The starting design is a 125-residue nanobody (VHH) that sits against a bacterial Trm112 family protein, using all three CDR loops and part of its framework. All structures and binding effects described here are predicted in silico, not measured.

Target sequence: MSGLNPELLEILVCPDTRRSLKLADASLVERVNQFIRSGKVTNRGGQKVTEPVDGGLTPEGSGPQLFYPIREEIPVLLVEEGISLESLKD

Starting design: EVQLQASGGGFVQPGGSLRLSCAASGYTIGDDAMGWFRQAPGKEREFVSAIGPDGNDKTYYADSVKGRFTISRDNSKNTVYLQMNSLRAEDTATYYCAPLFAYFALRHPSAYKYWGQGTQVTVSS

This is the structural model for those sequences.
Amino acid sequence: MSGLNPELLEILVCPDTRRSLKLADASLVERVNQFIRSGKVTNRGGQKVTEPVDGGLTPEGSGPQLFYPIREEIPVLLVEEGISLESLKD
Amino acid sequence: EVQLQASGGGFVQPGGSLRLSCAASGYTIGDDAMGWFRQAPGKEREFVSAIGPDGNDKTYYADSVKGRFTISRDNSKNTVYLQMNSLRAEDTATYYCAPLFAYFALRHPSAYKYWGQGTQVTVSS
Repeated sequence: MSGLNPELLEILVCPDTRRSLKLADASLVERVNQFIRSGKVTNRGGQKVTEPVDGGLTPEGSGPQLFYPIREEIPVLLVEEGISLESLKD
Repeated sequence: EVQLQASGGGFVQPGGSLRLSCAASGYTIGDDAMGWFRQAPGKEREFVSAIGPDGNDKTYYADSVKGRFTISRDNSKNTVYLQMNSLRAEDTATYYCAPLFAYFALRHPSAYKYWGQGTQVTVSS
């Protein structure tokens, strides 16, 4: 992943909460993509998310459960592109 | 309105030094990891250096500049710096400063506002 080397991950923070970030595991990514494919995801900017993600970054620790997409090895760390995991319901 | 303007470029001989400054308005230096980036004519914009946000002042450098360049930050002046020593011809480029996330999202329209005009560094023998 040319755009997301591990050293740089250490200084990335959630643009909303300033918590450090970690890579989402494969099961979380697949769950998010299932909701995207079903047309059920609206990001925090109010836009419908229609393209599956290749991965994601999630804040560590306590606090709001957020997911920032990674597409083509590029993380999208913008508040308006974040997905509230709490808003994803079966 | 966010403005991140790099300055301090110029013409310098190989082995010389320059100090770049990046002054921000409408944006608080320290909220995010900040970076320096450069683009030579006909090439893609490339990563040069990064420094962490407030509370995490770790620094990172592209291999091509390690040991020669130093990034720093002065939050009281809302400014990021790049001290460039032992300059080489291949360092010739336009240098930009931006939050690191804007580089990762370089093609995303919401990130465009974080990129200014940059400052030209020319190293010529």

Numbering runs sequentially along each chain and follows no antibody scheme. Around a target helix, binder A33 rests on target I11, framework F47 on target L8, and framework Y60 on target E7 and L8. In CDR2, N56 hydrogen-bonds to the backbone of target E10, K58 forms a salt bridge with that glutamate, and P53 meets target V13. CDR1 holds target R18 through a backbone hydrogen bond from D31 and a salt bridge from D32.

CDR3 covers hydrophobic surface: L100 lies against target L8, I11 and L12, F101 against target L77 and L78, F104 against target L8, L12 and P75, and H108 against target V76. Each trial mutates the baseline, meaning the best design so far.

## Trial 1: F101G

The F101G variant is predicted to be far less able to bind the target. Glycine removes the ring that covers target L77 and L78, and the binder can no longer be placed reliably. Burial of these leucines probably helps anchor CDR3. The starting design remains the baseline.

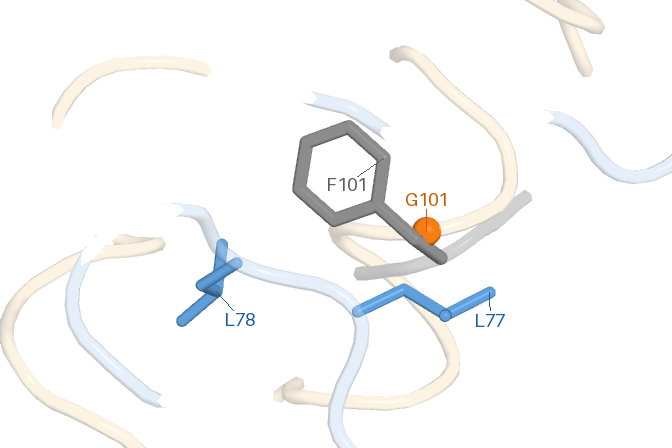
F101G beside target L77 and L78, with the old side chain in gray, the new residue in orange and target residues in blue. Here and below, any dashes link polar atoms that lie close in one sampled model; the description keeps to bonds found in a majority of the models.

## Trial 2: I51S+G52V

With I51S+G52V, predicted affinity worsens sharply. Both original CDR2 residues only graze target I11, and the variant has no dependable pose. Valine may crowd a space suited to glycine, or serine may weaken the loop's hydrophobic support, but the trial cannot separate these effects.

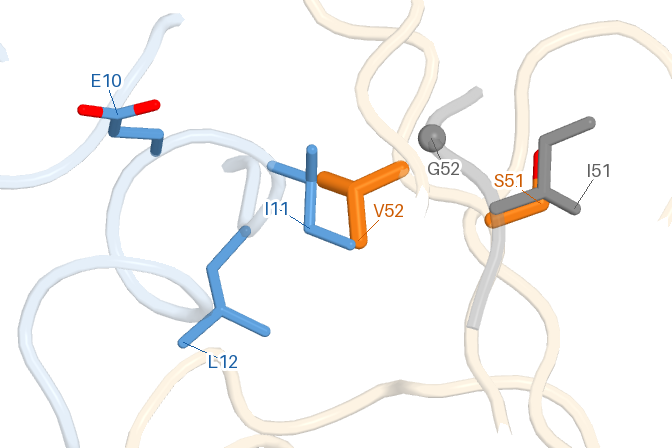
I51S+G52V laid onto the earlier design's pose, with target E10, I11 and L12.

## Trial 3: L100F

The L100F mutation reduces predicted affinity. Binder L100 fits among target L8, I11 and L12, whereas the phenylalanine variant finds no convincing placement. Both side chains are hydrophobic, so the likely problem is the size and flat shape of the ring.

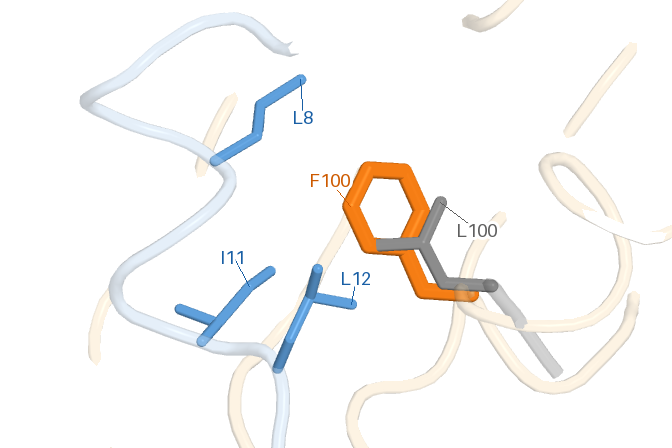
L100F with target L8, I11 and L12.

## Trial 4: L106Q+Y112K

Given L106Q+Y112K, the variant is expected to surpass the baseline in binding. Neither CDR3 position makes a lasting target contact before or after, and binder P53 loses its contact with target V13, so the contacts do not explain the gain. More polar side chains may suit these positions or alter how the loop settles. Both mutations enter the baseline.

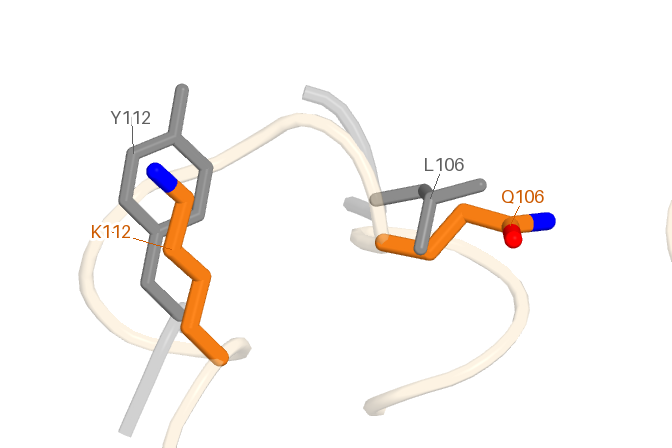
L106Q+Y112K, with no target residue close enough to be drawn.

## Trial 5: H108Y

H108Y is predicted to leave the binder far better able to bind the target. In the current baseline, binder H108 touches target L78 and hydrogen-bonds to target E81. Tyrosine gives up that bond but lies across target V76, L78 and E81, while binder D31 gains packing against target R18. The larger ring plausibly covers this mostly hydrophobic patch more fully. H108Y is carried forward with L106Q+Y112K.

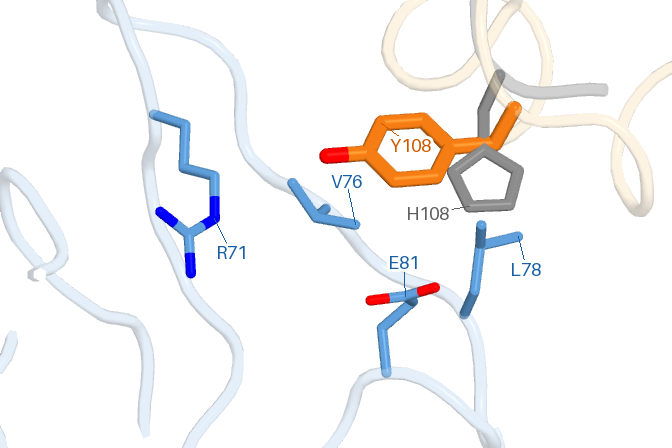
H108Y with target R71, V76, L78 and E81.

## Trial 6: N56P

For N56P, computed affinity is much worse. Binder N56 hydrogen-bonds to the backbone of target E10, while proline makes no persistent contact. Binder K58 also replaces P53 against target I11, where P53 rests in this baseline. Proline cannot donate a hydrogen bond and restricts the backbone, and either property could unsettle CDR2.

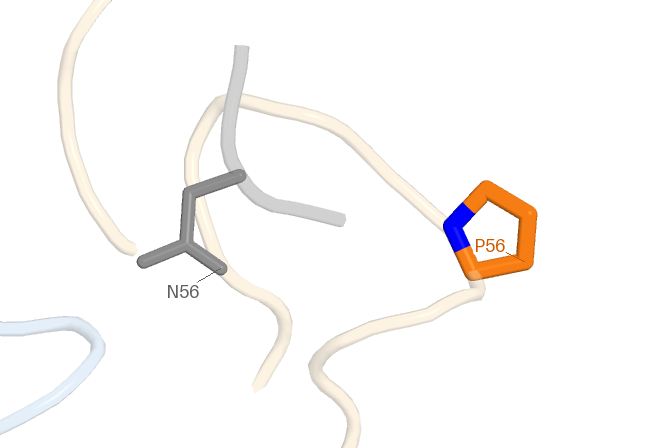
N56P, with the old binder laid onto the new pose and no target residue near enough to be drawn.

## Trial 7: I51L+G52H

The I51L+G52H pair greatly reduces predicted affinity. Leucine brushes target I11 as isoleucine does, while histidine presses against it. Binder P53 leaves target I11, and binder N56 and Y60 lose their hydrogen bonds to the backbone of target E10 and E7, respectively. Bulk at position 52 may lever the binder off the helix, although I51L could contribute.

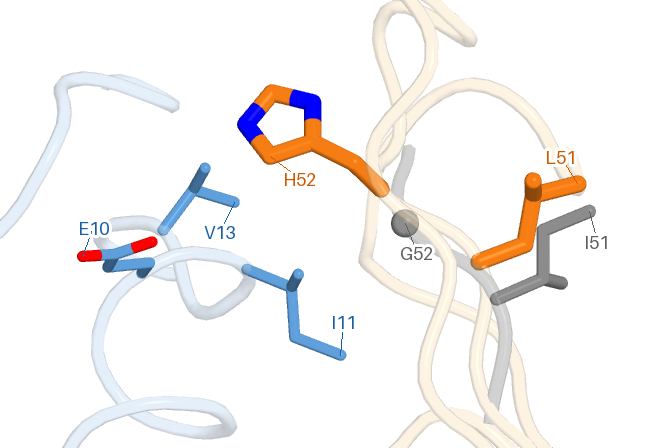
I51L+G52H with target E10, I11 and V13.

## Trial 8: G52D

Given G52D, the variant is expected to bind far more weakly than the baseline. Aspartate, like glycine, only skims target I11. However, binder P53 comes off that residue, and binder N56 and K58 lose their hydrogen bond and salt bridge to target E10. This isolated change suggests that position 52 has little room for a side chain, and the negative charge may add to the cost.

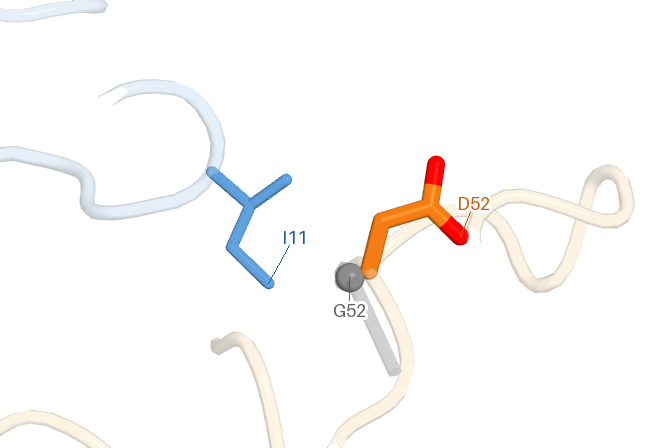
G52D beside target I11.

## Trial 9: G52E+S110Q

The G52E+S110Q variant is modelled as much less able to bind. Glutamate packs against target I11, but the same contacts of binder P53, N56 and K58 disappear. At position 110, glutamine trades serine's hydrogen bond to target E80 for packing there and a hydrogen bond to target E81. Binder F104 also reaches target L9, and binder K113 forms a salt bridge with target E80. These additions apparently cannot offset the disturbance of CDR2.

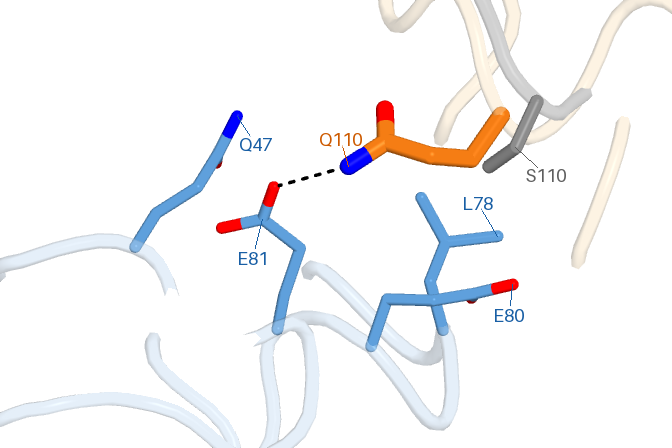
S110Q with target Q47, L78, E80 and E81.

## Trial 10: A105M

The A105M mutation lowers predicted affinity. Alanine touches target L78, and methionine spreads over target V76, L77 and L78. Binder R107 and Y108 now reach target I74, but packing is lost between binder F101 and target L78, binder Y108 and target E81, and binder D31 and target R18. The longer side chain seems to displace well-seated neighbors.

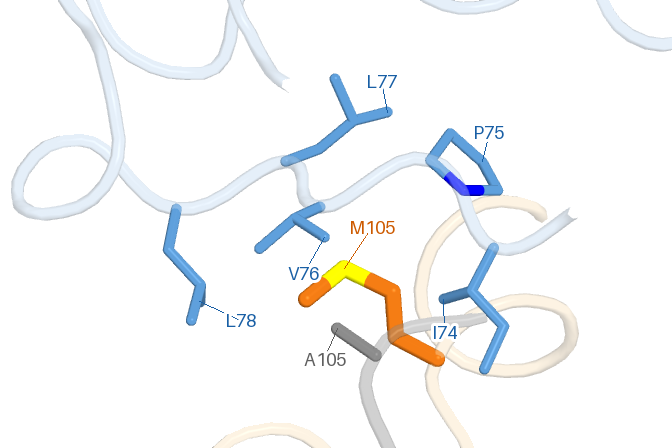
A105M with target I74, P75, V76, L77 and L78.

## Trial 11: Y108I

With Y108I, binding is expected to fall far short of the baseline. Isoleucine keeps tyrosine's contacts with target V76 and L78 but misses target E81, and binder P53 slips off target I11. Hydrophobicity alone appears insufficient here, perhaps because a short, branched side chain cannot span the patch.

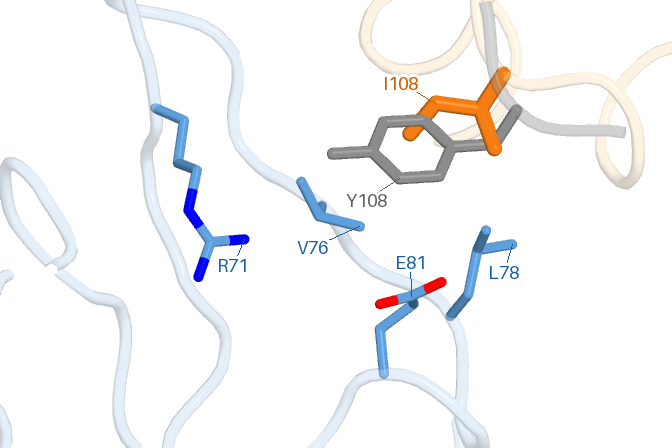
Y108I with target R71, V76, L78 and E81.

## Trial 12: N56E+Y108R

N56E+Y108R is predicted to leave the binder far less able to bind. Glutamate loses asparagine's hydrogen bond to the backbone of target E10. Arginine keeps target V76 and forms a salt bridge with target E81, but abandons target L78 and brings positive charge near target R71. Binder K58 replaces P53 on target I11, and binder Y60 loses its bond to the backbone of target E7. Either mutation could account for the decline.

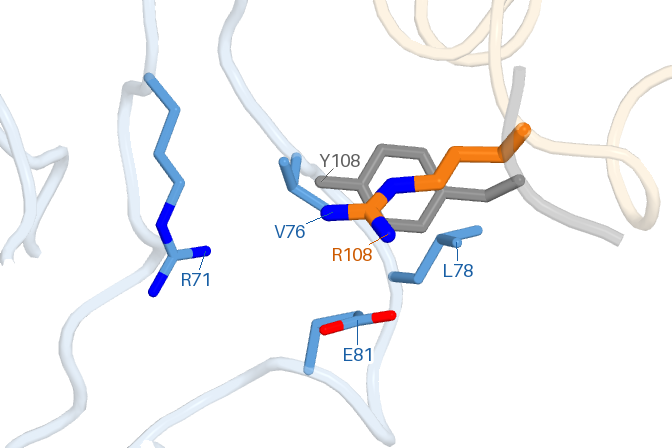
Y108R with target R71, V76, L78 and E81.

## Trial 13: F101G

With F101G, now made in the baseline carrying L106Q+H108Y+Y112K, predicted affinity worsens. The ring's packing against target L77 and L78 gives way to faint contact with target L12 and L77. Binder A111 meets target L78 and binder K113 pairs with target E80, while binder S110 touches that glutamate without its hydrogen bond. The penalty is milder than in trial 1, possibly because the altered CDR3 offers more support.

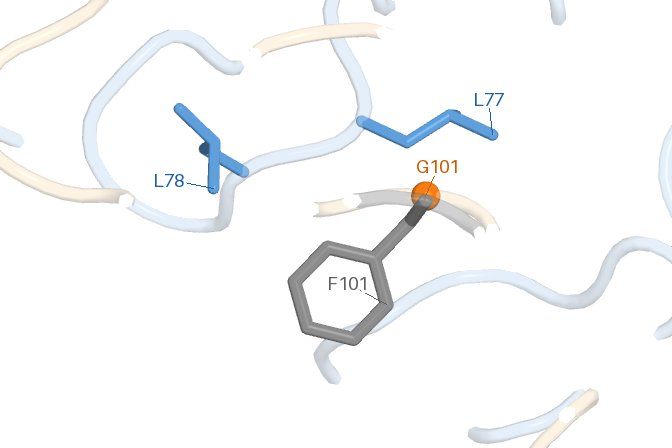
F101G with target L77 and L78.

## Trial 14: A33M+S110F

The A33M+S110F pair strongly reduces computed affinity. In the baseline, binder A33 sits against target I11 and binder S110 hydrogen-bonds to target E80. The variant cannot be positioned with confidence. Methionine may overfill the space beside the helix, and phenylalanine lacks serine's hydroxyl, but their separate effects are unknown.

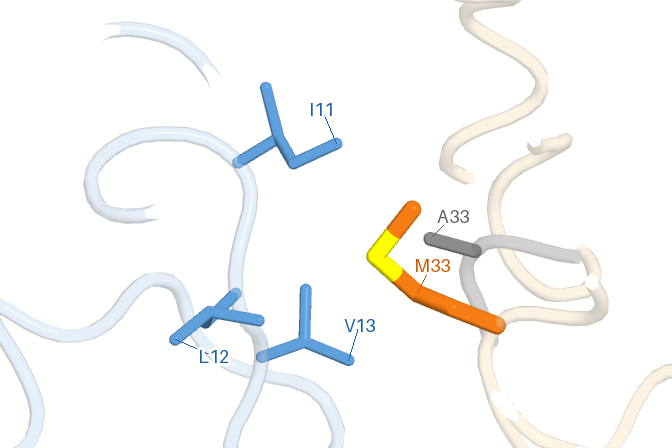
A33M with target I11, L12 and V13.

## Trial 15: F104W+S110R

Given F104W+S110R, the variant is expected to trail the baseline in binding by a wide margin. Tryptophan retains phenylalanine's current contacts with target L4, L12 and P75 and adds target L8. Arginine replaces the hydrogen bond to target E80 with packing and a salt bridge. These contacts look favorable and do not explain the loss.

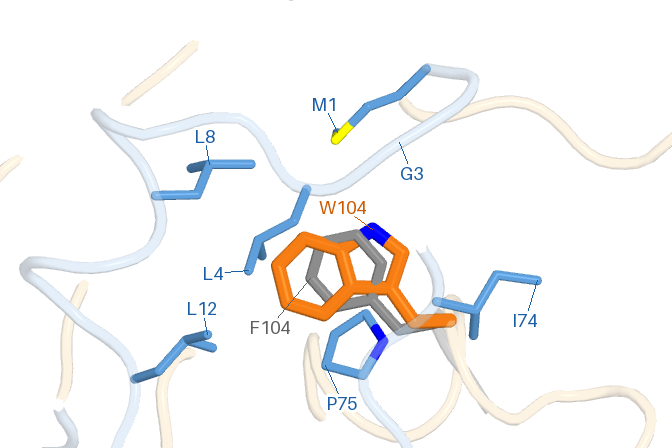
F104W with target M1, G3, L4, L8, L12, I74 and P75.

## Trial 16: D32E

The D32E variant is predicted to be less able to bind. Binder D32, paired with target R18 in the starting design, only brushes target V13 in this baseline. Glutamate extends that light contact to target C14 and P15, while binder S110 loses its hydrogen bond to target E80. Since charge is unchanged, the extra length may shift how the binder sits.

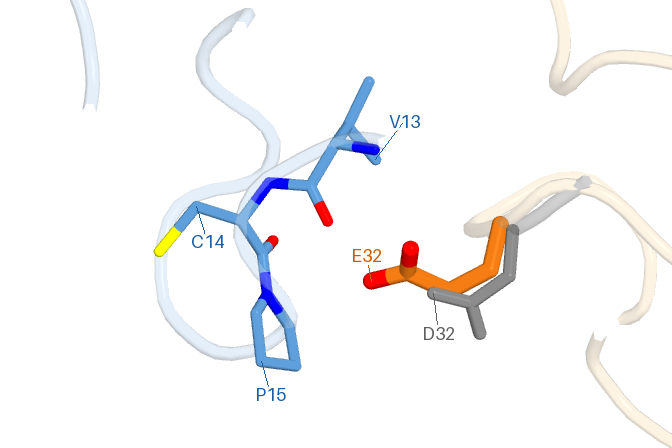
D32E with target V13, C14 and P15.

## Trial 17: D31N+G52S

For D31N+G52S, modelled affinity drops steeply. Asparagine rests on target R18 as aspartate does, and serine makes fuller contact with target I11 than glycine. Binder N56 and K58 lose their links to target E10, and binder Y60 its bond to the backbone of target E7, although binder A111 gains target L78 and binder K113 pairs with target E80. The resemblance to other position 52 variants suggests that even serine is too large, though D31N may contribute.

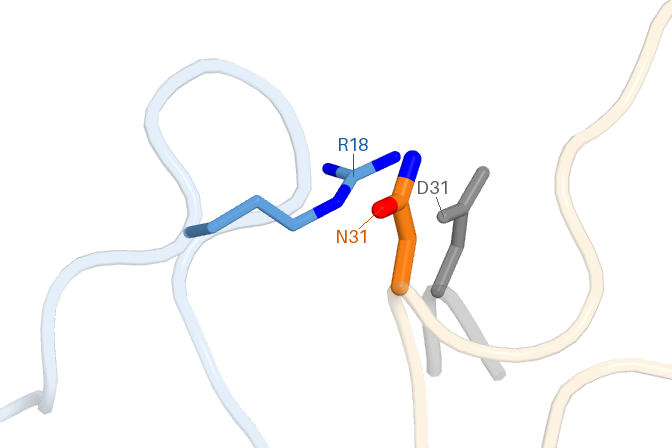
D31N beside target R18.

## Trial 18: Y108L

The Y108L mutation greatly lowers predicted affinity. Leucine holds target V76 but lacks tyrosine's contacts with target L78 and E81. Binder A105 also leaves target L78, and binder S110 no longer hydrogen-bonds to target E80. Together with Y108I, this suggests that an aliphatic side chain cannot replace tyrosine's broad ring.

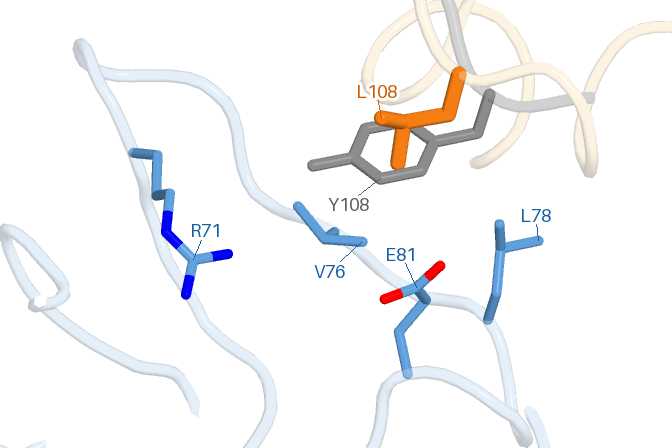
Y108L with target R71, V76, L78 and E81.

## Trial 19: F101S

Given F101S, expected binding falls far below the baseline. Serine keeps contact with target L77 but not L78, which binder A111 now touches. At target E80, binder K113 gains a salt bridge and binder S110 exchanges its hydrogen bond for packing. Binder N56 and Y60 lose their hydrogen bonds to target E10. As with glycine, a small residue seems unable to cover the target's leucines.

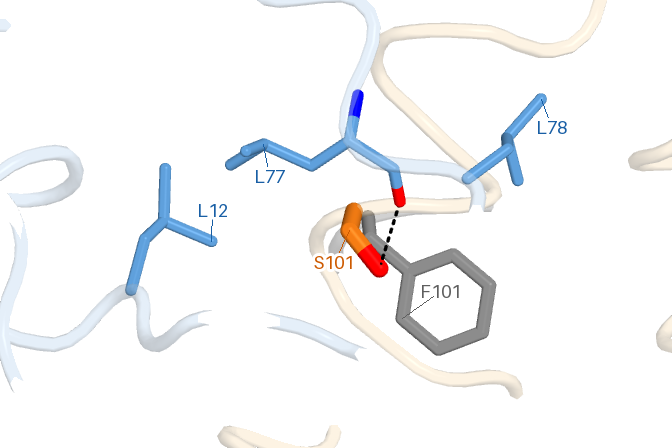
F101S with target L12, L77 and L78.

## The final design

The best design overall carries L106Q+H108Y+Y112K, from trials 4 and 5. It is predicted to bind far better than the starting design, and its interface is modelled with confidence.

Final design: EVQLQASGGGFVQPGGSLRLSCAASGYTIGDDAMGWFRQAPGKEREFVSAIGPDGNDKTYYADSVKGRFTISRDNSKNTVYLQMNSLRAEDTATYYCAPLFAYFAQRYPSAKKYWGQGTQVTVSS

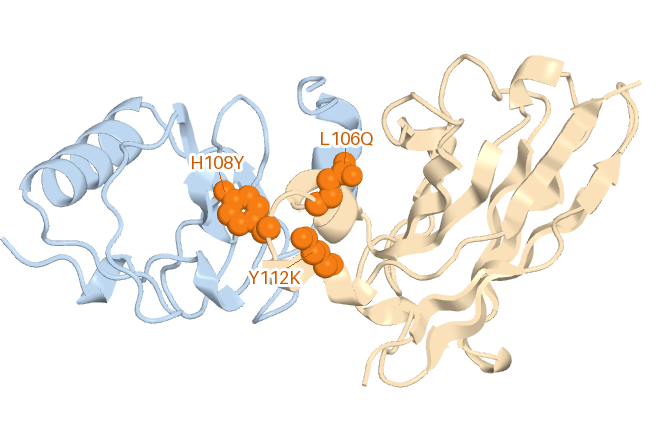
The final complex, with the target in pale blue, the binder in pale orange and side chains that differ from the start as orange spheres.

## What the target wants from a binder

The predictions favor closely fitted hydrophobic side chains in CDR3: leucine at 100 against target L8, I11 and L12, phenylalanine at 101 over target L77 and L78, and phenylalanine at 104 against target L4, L12 and P75. Tyrosine at 108, spanning target V76, L78 and E81, gives the only gain traceable to a single mutation. Small neighbors complete the fit, with alanine at 105 on target L78 and serine at 110 hydrogen-bonded to target E80, although positions 104 and 110 are changed only in combinations. Glutamine at 106 and lysine at 112 are favored as a pair, without lasting target contact.

Along the target helix, the predictions favor glycine at binder position 52, which appears to let binder N56 and K58 reach target E10 while binder A33 and P53 rest on target I11. Framework F47 and Y60 cover target L8, with Y60 also hydrogen-bonding to target E7 and E10, but neither is varied here.

The predictions argue against a side chain at binder position 52, loss of the hydrogen-bond donor at 56, a longer acid at 32, extra bulk at 100 or 105, and removal of the rings at 101 or 108. New salt bridges to target E80 or E81 rescue none of the variants that form them, so an added contact is a poor guide to predicted affinity unless the surrounding fit is preserved.